The surface this antibody covers is mostly an exposed β-sheet, with two tryptophans near its middle, charged side chains toward its edges and short loops around it. It belongs to a peptide methionine sulfoxide reductase from Alphaproteobacteria, of which this sequence may be a single domain.

Target: MNAFLDALDRLPVGYSEGLYRGTRWAVTLSASSDERRRWLWGEELGGAGRVSFNLYMLESGPALRPCEMPAEDVVAFVLGYEPEDAQPAEAVR

Starting antibody Fv: VH: EVQLVESGGGLVQPGGSLRLSCAASGFTFSRYFMNWVRQAPGKGLEWVSYISGLGGFIYYADSVKGRFTISRDNAKNSLYLQMNSLRAEDTAVYYCARDDLASPVYKGFDHWGQGTLVTVSS VL: DIQLTQSPSSLSASVGDRVTITCQASQDDLLIFNWYQQKPGKAPKLLIYDASNLHTGVPSRFSGSGSGTDFTFTISSLQPEDIATYYCQQDEPFRAYTFGGGTKVEIK

This is the structural model for those sequences.
């Protein structure tokens, strides 16, 4: 969980393109206005690969909710996705 | 300026088929989820379906699963809804709507077309 | 799917009155609630996103609040151009979206 959250925090917020295990992906990382909900979806460019999840920041701790896939596949994607052509991050002002 | 223009509505008999189109302009179409939302005469809004920017994620309301197919052609900036096995309760104005899900902070359905009327009547 | 119960279904009020509309979800899943305005014969317009944030260009007389399963939309001083039907919507990415039944607002 901690490595996953650290990796997720380093990804560009909003739309980005990059590489995952040798193929190109389009990824969007979005958040609710209070940042207590985050969600990501990724689609393989020119292929059929996809990844999606919700992340809820609950008082009981972070809760990862994968959409139609095992949690380990979501974690592997976030740890291994390398953005190449990121939109400016929200923190860049 | 963002514009969404629906077309393809009309009169069709129960059991029939119809294909709706939505022409998009003024934004990078492939970066946005797109939705169909319908409104029966005198009734409220009902979400029908959405499709992700590259088409990898597609979801339907239970009322239309197995009968309706959403698709998009990003080269033509167009969204489609193929409607089969139509029923009287499918009679509605059909809107396409842009889902601001791609933004860093989600802001709902921020742009809507003007709608196209589908009438299913014997 | 989450069911939304929007109340009231219709109301009449005078210009300058405070108008309050409520929306209740059947489940509490950290829902994102949006509010839309639809004038007769027109497409809906987004007014408020994620419970309380005004969309660009929306007058400050419109506001929203709430959390969990109970959400409220308020017009602080009703104007003639506010005659419309108002809808709440819950948003659950990667699952189904749901609209409330709507509230038709009229001037007395």
């Amino acid at each position: 969980m901690n490595a996953f959250l650290d990796a997720l925090d380093r990804l560009p917020v909003g739309y980005s393109e990059g590489l995952y295990r040798g193929t190109r992906w389009a990824v969007t990382l979005s958040a609710s206005s209070d940042e207590r909900r985050r969600w990501l979806w990724g689609e393989e460019l020119g292929g059929a690969g996809r990844v999606s999840f919700n992340l809820y920041m609950l008082e009981s701790g972070p809760a990862l909710r994968p959409c139609e896939m095992p949690a380990e596949d979501v974690v592997a994607f976030v740890l291994g996705y390398e953005p190449e052509d990121a939109q400016p991050a929200e923190a860049v002002r | 300026e963002v514009q969404l223009v629906e077309s393809g509505g009309g009169l069709v008999q129960p059991g029939g088929s119809l294909r709706l189109s939505c022409a998009a302009s003024g934004f990078t179409f492939s970066r946005y989820f797109m939705n169909w939302v319908r409104q029966a005469p005198g009734k409220g809004l009902e979400w029908v379906s959405y499709i992700s920017g590259l088409g990898g994620f597609i979801y339907y309301a239970d009322s239309v699963k197995g009968r309706f197919t959403i698709s998009r052609d990003n080269a033509k900036n167009s969204l489609y809804l193929q409607m089969n096995s139509l029923r009287a309760e499918d009679t509605a104005v059909y809107y396409c709507a842009r889902d601001d899900l791609a933004s860093p902070v989600y802001k709902g359905f921020d742009h809507w077309g003007q709608g196209t009327l589908v009438t299913v009547s014997s | 799917d989450i069911q939304l119960t929007q109340s009231p279904s219709s109301l009449s009020a005078s210009v300058g009155d405070r108008v309050t509309i409520t929306c209740q979800a059947s489940q509490d899943d950290l829902l994102i609630f949006n509010w839309y305005q639809q004038k007769p014969g027109k497409a809906p317009k987004l007014l408020i996103y994620d419970a309380s944030n005004l969309h660009t260009g929306v007058p400050s007389r419109f506001s929203g609040s709430g959390s969990g399963t109970d959400f409220t939309f308020t017009i602080s001083s009703l104007q003639p151009e506010d005659i419309a039907t108002y809808y709440c919507q819950q948003d659950e990415p990667f699952r189904a979206y749901t609209f409330g039944g709507g509230t038709k607002v009229e001037i007395k």

All structures and binding effects here come from computation, and none is a laboratory measurement. Numbering runs sequentially along each chain. H: and L: mark the antibody's heavy and light chains, and residues without a prefix are the target's. Each mutant is built on, and compared with, the best design so far, called the template.

We begin with H:F57M + H:A102P + L:L30E. In CDR-H2, H:Phe57 lies against Trp41, Glu43, Arg50 and Ser52. H:Ala102 in CDR-H3 grazes the sheet near Tyr15, and L:Leu30 in CDR-L1 meets Arg37, Tyr56 and Leu58. Predicted binding is improved, and this mutant becomes the template. The methionine keeps only Trp41, the proline stays in light contact, and L:Asp50 gains a salt bridge to Arg37. Proline may stiffen its loop and glutamate may suit the basic neighborhood, though no mutation can be credited alone.

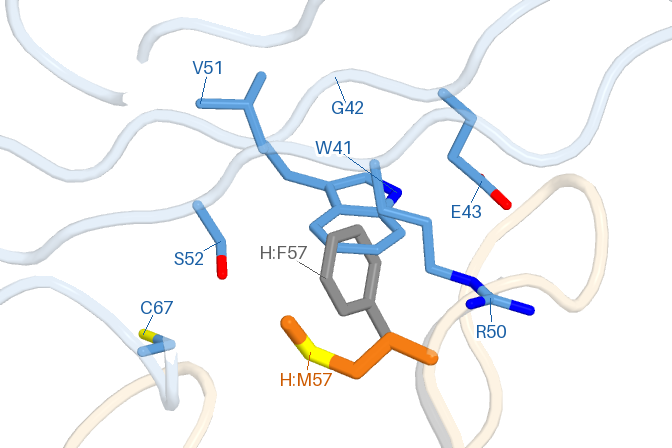
H:F57M beside Trp41, Glu43, Arg50 and Ser52, with the old side chain gray, the new one orange and target residues blue. Dashes in these pictures mark polar contacts in a single prediction; the text goes by what most predictions agree on, which may be fewer bonds.

Next comes H:Y59M + H:L101F + H:P104S + L:L31G. H:Tyr59 hydrogen-bonds to Glu68, while the backbones of H:Leu101 and H:Pro104 bond to Ser30 and Ala31. L:Leu31 only brushes Arg37 and Tyr56. The mutant is expected to be a stronger binder, so all four mutations carry forward. H:Phe101 spreads over Thr28, Ser30, Trp39 and Trp41, H:Ser104 keeps the Ala31 bond, and the backbone of L:Gly31 bonds to Arg37. Better aromatic packing plausibly outweighs the loss of the Glu68 bond.

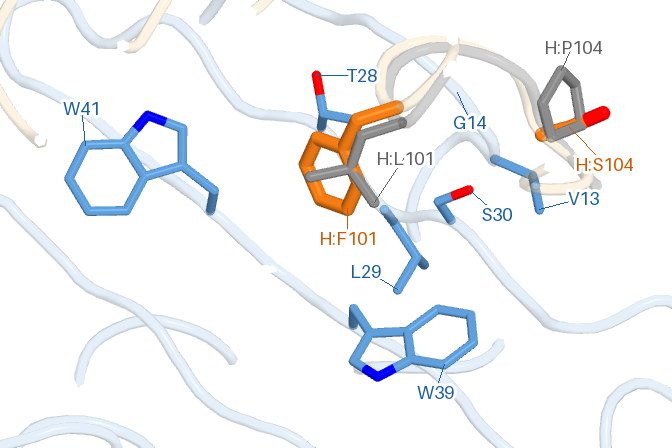
H:P104S and H:L101F near Val13, Thr28, Ser30, Trp39 and Trp41.

H:F101L + H:S104P + L:E30L + L:G31L restores four starting residues. It removes the ring over the tryptophans, the serine beside Val13, the glycine at Arg37 and a glutamate now paired with Arg65. The combination is predicted to impair binding. Backbone bonds to Ser30, Ala31 and Arg37 survive, but the ring's packing and the salt bridge go, suggesting that side chains contribute here too.

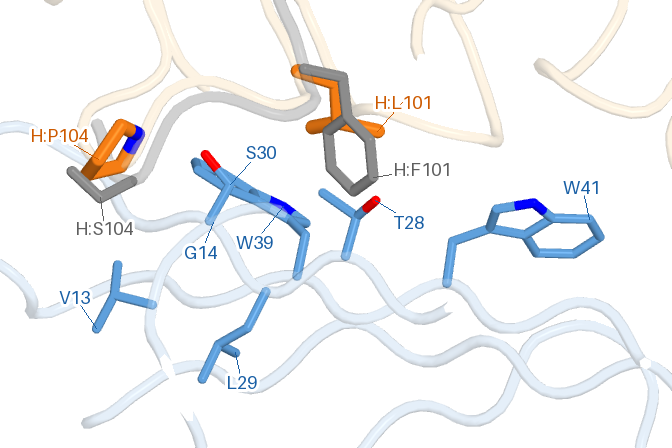
H:S104P and H:F101L with Val13, Ser30, Trp39 and Trp41.

In H:F33I + L:N53D + L:P93I, the outgoing residues are H:Phe33 on Trp41, L:Asn53 hydrogen-bonded to Ser33, and L:Pro93 on Trp39. Predicted binding is sharply reduced. Both light-chain replacements keep their partners, but H:Ile33 no longer holds Trp41, probably because it lacks the ring's reach. The new aspartate also adds negative charge near a loop that carries Asp34.

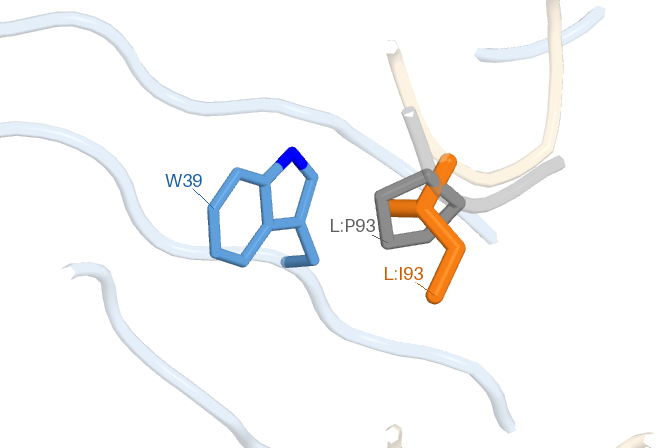
L:P93I next to Trp39.

H:F33I + H:H111E + L:E30D pairs the same change at Trp41 with different companions. H:His111 has no lasting contact, and L:Glu30 touches Tyr56 and Arg65. These mutations are expected to hurt badly. L:Asp30 retains both partners and H:Glu111 just skims Arg93, while isoleucine again loses Trp41. That shared loss makes H:33 the leading suspect.

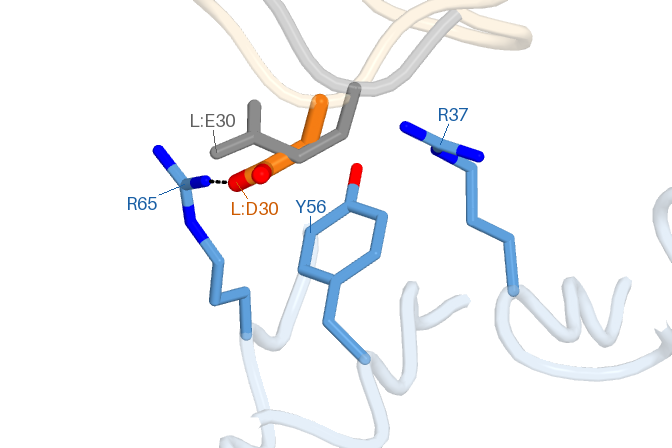
L:E30D among Arg37, Tyr56 and Arg65.

H:Y32Q + H:S104E + L:E30D + L:F94L alters a tyrosine grazing Ala89, the serine bonded to Ala31 and the glutamate at Arg65. It also replaces L:Phe94 of CDR-L3, which nestles among Trp39, Leu40, Trp41, Ser52 and Cys67. A weaker binder is expected. The Ala31 bond and the salt bridge persist, but H:Gln32 makes no regular contact and L:Leu94 reaches only Trp41. Leucine seems too small for this hollow.

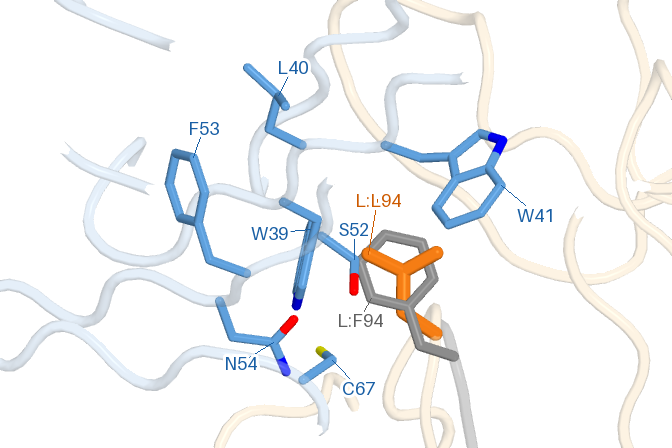
L:F94L among Trp39, Leu40, Trp41, Ser52 and Cys67.

Now consider H:G26A + H:T28H + H:G55A + L:P93R. H:Gly26 is clear of the target, H:Thr28 and H:Gly55 lightly touch Glu90 and Glu43 respectively, and L:Pro93 rests on Trp39. The set is expected to help, and it becomes the new template. H:His28 meets Arg93 in the target's tail, while both alanines make only glancing contact. L:Arg93 stays on Trp39 and bonds to Asn54 through its backbone, and L:Ile32 settles against Arg37 and Trp39. Arginine can stack well on tryptophan, though the gain may be shared among these changes.

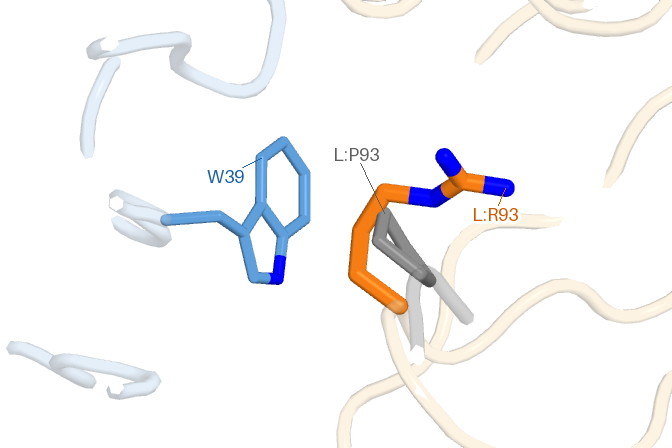
L:P93R alongside Trp39.

H:H28L + H:S52F + H:S103F + H:V105T replaces the histidine at Arg93, serines that bond to Glu43 and Ser30, and a valine against Ser33. The model predicts severely impaired binding. H:Thr105 keeps its partner, but H:Leu28 hardly reaches Arg93 and both serine positions lose their hydrogen bonds. H:Phe52 meets Trp41 while H:Phe33 loses it, so the added ring may crowd an occupied site.

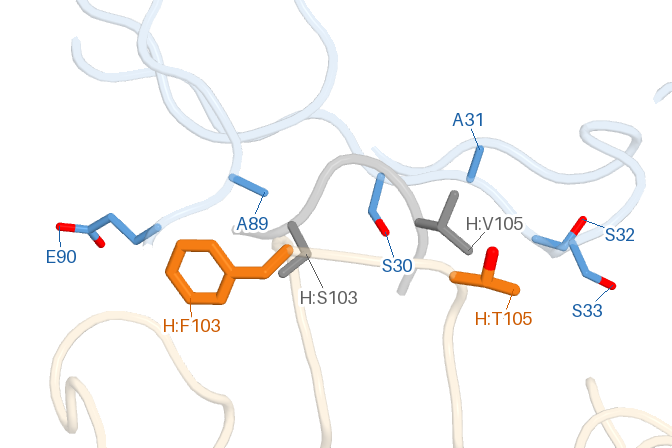
H:V105T and H:S103F near Ser30, Ser33, Ala89 and Glu90.

H:F33I + H:F101Y + H:Y106N + L:G31D changes three aromatics around the tryptophans, plus the glycine at Arg37. One of them, H:Tyr106, covers Trp39 and bonds through its backbone to Ser30 and Ala31. This is expected to be a much weaker binder. Both H:33 and H:101 lose Trp41, H:Asn106 makes only faint contact, and L:Asp31 drops the Arg37 bond. CDR-H3 appears to loosen from the strand it pairs with.

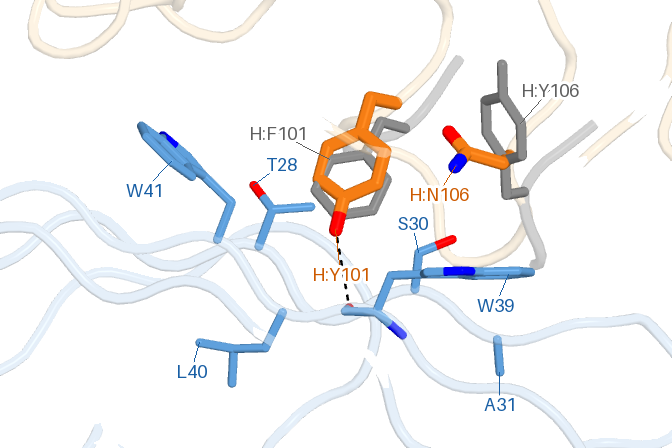
H:F101Y and H:Y106N beside Thr28, Ser30, Ala31, Trp39 and Trp41.

H:L54A + H:A55V + H:M57F + L:F94Y involves a leucine against Glu43 and Leu45, an alanine grazing Glu43, the methionine on Trp41 and the ring in the hollow. Predicted binding falls steeply. H:Val55 bonds to Glu43 and H:Phe57 recovers its starting contacts, but H:Ala54 loses Leu45. L:Tyr94 bonds to the Leu40 backbone and gives up Trp39, perhaps because satisfying its hydroxyl shifts the ring.

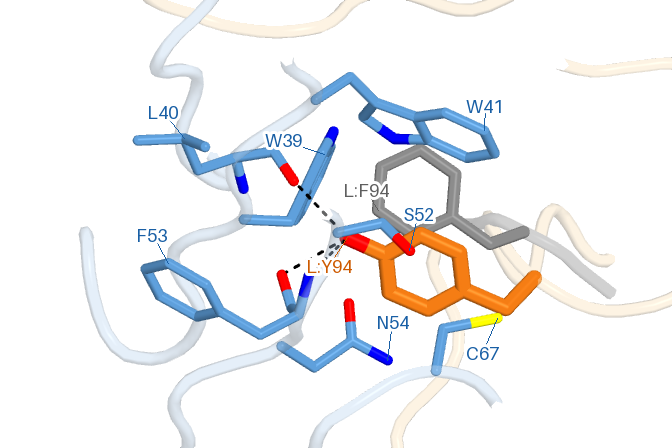
L:F94Y with Trp39, Leu40, Trp41, Ser52 and Cys67.

With H:H28T + H:M57F + H:F101L + L:G31L, the residues touching Arg93, Trp41, the tryptophan pair and Arg37 return to their starting identities. The reversal is expected to hurt considerably. Although H:Phe57 touches more of the target, the Arg93 contact and the Arg37 bond disappear, and H:Leu101 holds only Trp41. Nearby, H:Pro102 loses its backbone bond to Tyr15 and H:Tyr106 leaves Trp39, hinting that H:Phe101 helps seat the whole loop.

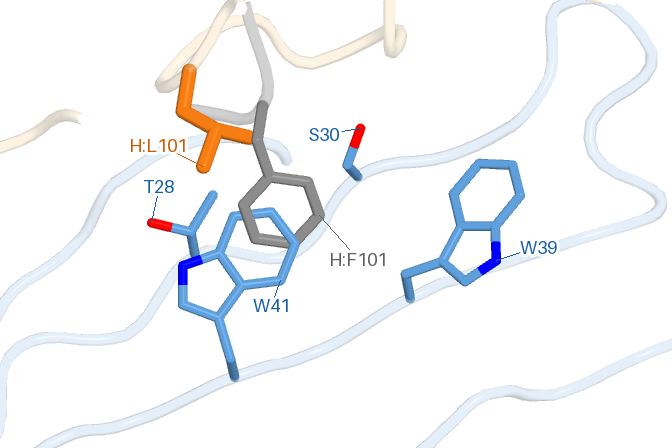
H:F101L over Thr28, Ser30, Trp39 and Trp41.

H:G56K + H:M57F + L:E30L + L:R93P swaps out a glycine whose backbone bonds to Glu43 and Arg50, along with the residues on Trp41, Tyr56 and Trp39. Predicted binding is reduced. Yet H:Lys56 keeps those bonds and adds others to the Glu44 and Gly47 backbones, and the other replacements keep their main partners. Apart from L:Ile32 leaving Arg37, the contacts offer little explanation.

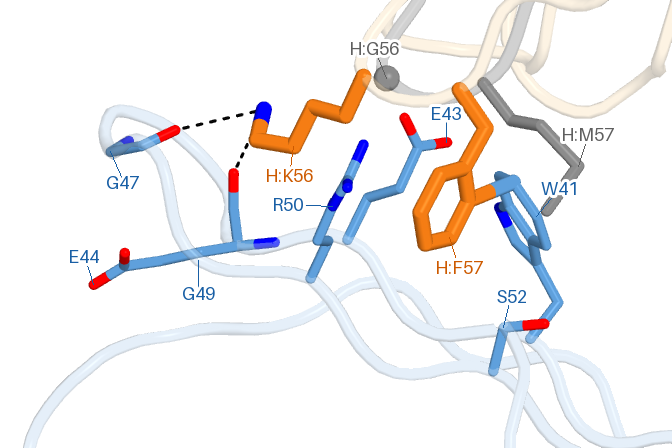
H:G56K and H:M57F near Trp41, Glu43, Glu44, Gly47 and Arg50.

In H:H28T + H:M57F + H:S103G + L:I32V, the old residues touch Arg93, Trp41, Ser30 and, for the isoleucine, both Arg37 and Trp39. A far weaker binder is predicted. H:Phe57 and H:Gly103 preserve the existing contacts, but H:Thr28 misses Arg93 and the shorter L:Val32 misses Arg37. Glycine may also make CDR-H3 more flexible, although these modest changes do not clearly explain so large a drop.

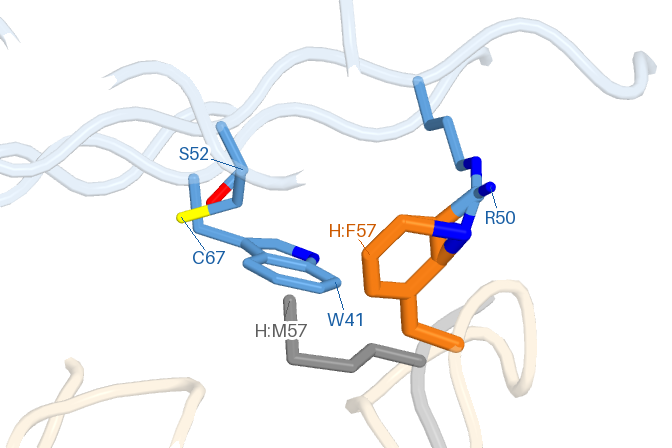
H:M57F beside Trp41, Arg50, Ser52 and Cys67.

Then comes H:R31S + H:G53M + H:V105P + L:F94R. H:Arg31 lies on Tyr15 and bonds to Gln87 and Pro88, H:Gly53 skims Glu43, H:Val105 meets Ser33, and L:Phe94 fills the hollow. Together they are predicted to impair binding greatly. H:Met53 adds packing around Tyr15 and Ala26, but H:Ser31 loses the arginine's hydrogen bonds. H:Pro105 stays on Ser33 while its loop sheds backbone bonds. L:Arg94 is left with only passing contacts, as might be expected of a charge in a largely nonpolar site.

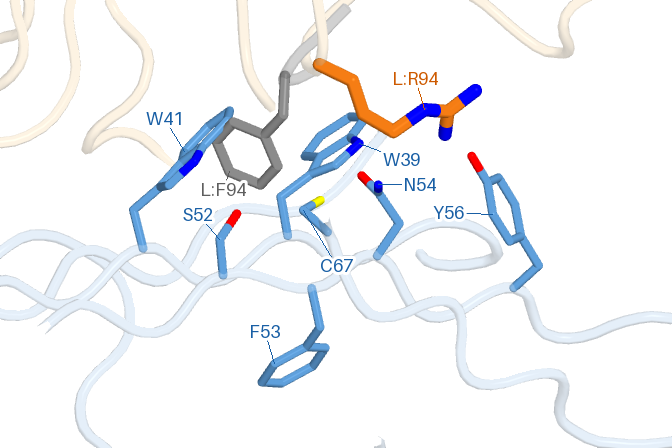
L:F94R with Trp39, Trp41, Asn54, Tyr56 and Cys67.

H:H28Y + H:F33W + L:G31T + L:F94V revisits the contacts at Arg93, Trp41, Arg37 and the hollow. Predicted binding is much reduced. H:Trp33 and L:Thr31 keep their partners, whereas H:Tyr28 loses Arg93 and L:Val94 touches only Cys67. The underfilled hollow is a likely cause, which leaves the merit of tryptophan at H:33 unresolved.

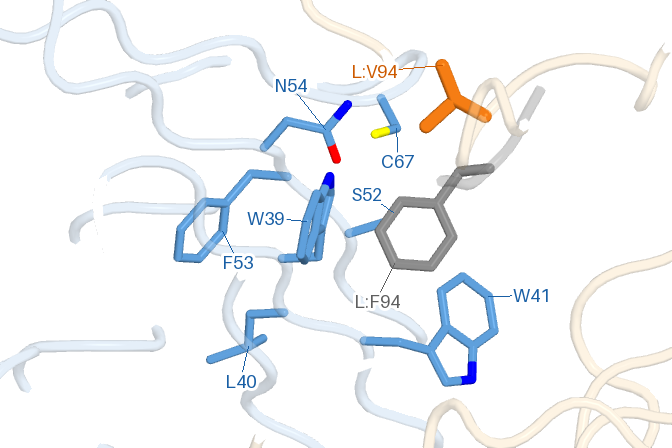
L:F94V among Trp39, Leu40, Trp41, Ser52 and Cys67.

H:L54R + L:G31V + L:F94I replaces the leucine at Glu43 and Leu45, the glycine at Arg37 and the same CDR-L3 ring. These mutations are expected to hurt substantially. H:Arg54 gains a salt bridge to Glu17 and a hydrogen bond to Tyr15, but L:Ile94 makes only slight contact. L:Val31 keeps its Arg37 bond while both its neighbors lose that residue. New polar contacts at the rim apparently cannot offset the light chain's losses.

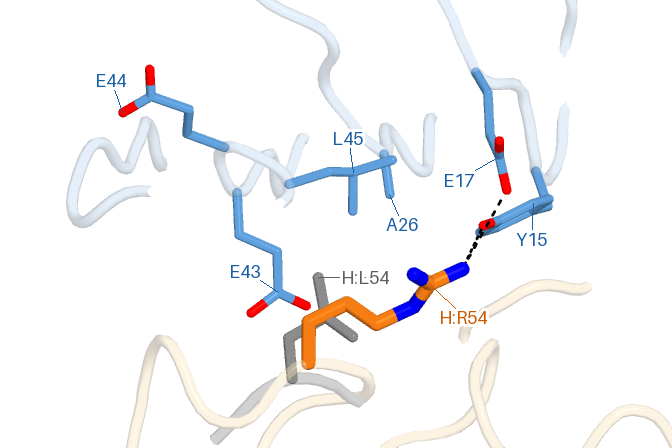
H:L54R near Tyr15, Glu17, Glu43 and Leu45.

H:G56K + L:E30L + L:F94L changes the glycine bonded to Glu43 and Arg50, the glutamate at Arg37 and Tyr56, and the phenylalanine in the hollow. The mutant is expected to bind more weakly. Lysine again reaches Glu44 and Gly47, but L:Leu30 loses the Arg37 bond and L:Leu94 keeps only Cys67. Lost packing against the tryptophans probably contributes.

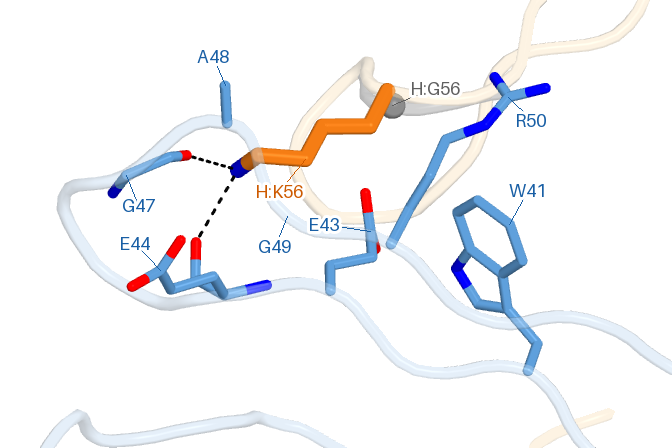
H:G56K beside Trp41, Glu43, Glu44, Gly47 and Arg50.

The best design overall is the template that combines H:G26A + H:T28H + H:G55A + H:F57M + H:Y59M + H:L101F + H:A102P + H:P104S + L:L30E + L:L31G + L:P93R. It is predicted to bind far better than the starting antibody, with a confidently modelled interface.

Final design: VH: EVQLVESGGGLVQPGGSLRLSCAASAFHFSRYFMNWVRQAPGKGLEWVSYISGLAGMIMYADSVKGRFTISRDNAKNSLYLQMNSLRAEDTAVYYCARDDFPSSVYKGFDHWGQGTLVTVSS VL: DIQLTQSPSSLSASVGDRVTITCQASQDDEGIFNWYQQKPGKAPKLLIYDASNLHTGVPSRFSGSGSGTDFTFTISSLQPEDIATYYCQQDERFRAYTFGGGTKVEIK

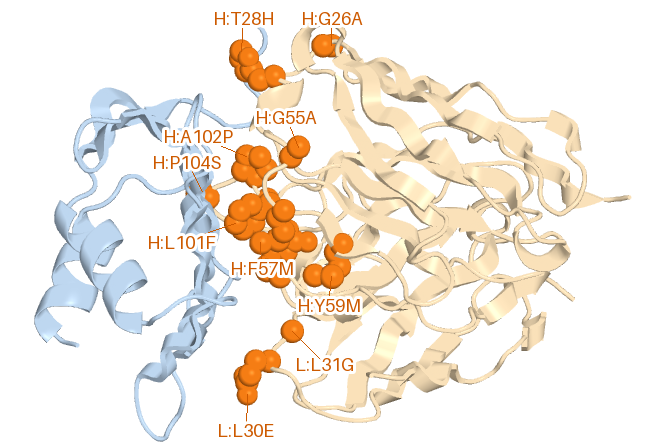
The final complex, with the target pale blue, the antibody pale orange and side chains that differ from the start shown as orange spheres.

Because mutations always came in groups, the lessons for individual positions are inferences. Above all, the predictions favor aromatic cover for Trp39 and Trp41: phenylalanine at H:33, H:101 and L:94, and tyrosine at H:106. Every mutant that replaces one of these has reduced predicted binding. CDR-H3 should keep its backbone bonds to Tyr15, Ser30 and Ala31, and CDR-H2 its bonds to Glu43 and Arg50, with a small serine at H:52 and methionine at H:57.

Around Arg37, the predictions favor glutamate at L:30, glycine at L:31 and isoleucine at L:32, with arginine at L:93 against Trp39. Histidine at H:28 and arginine at H:31 hold the target's tail. They argue against smaller or polar replacements for the central rings, extra bulk at H:52 or L:31, and trading central packing for new contacts at the rim.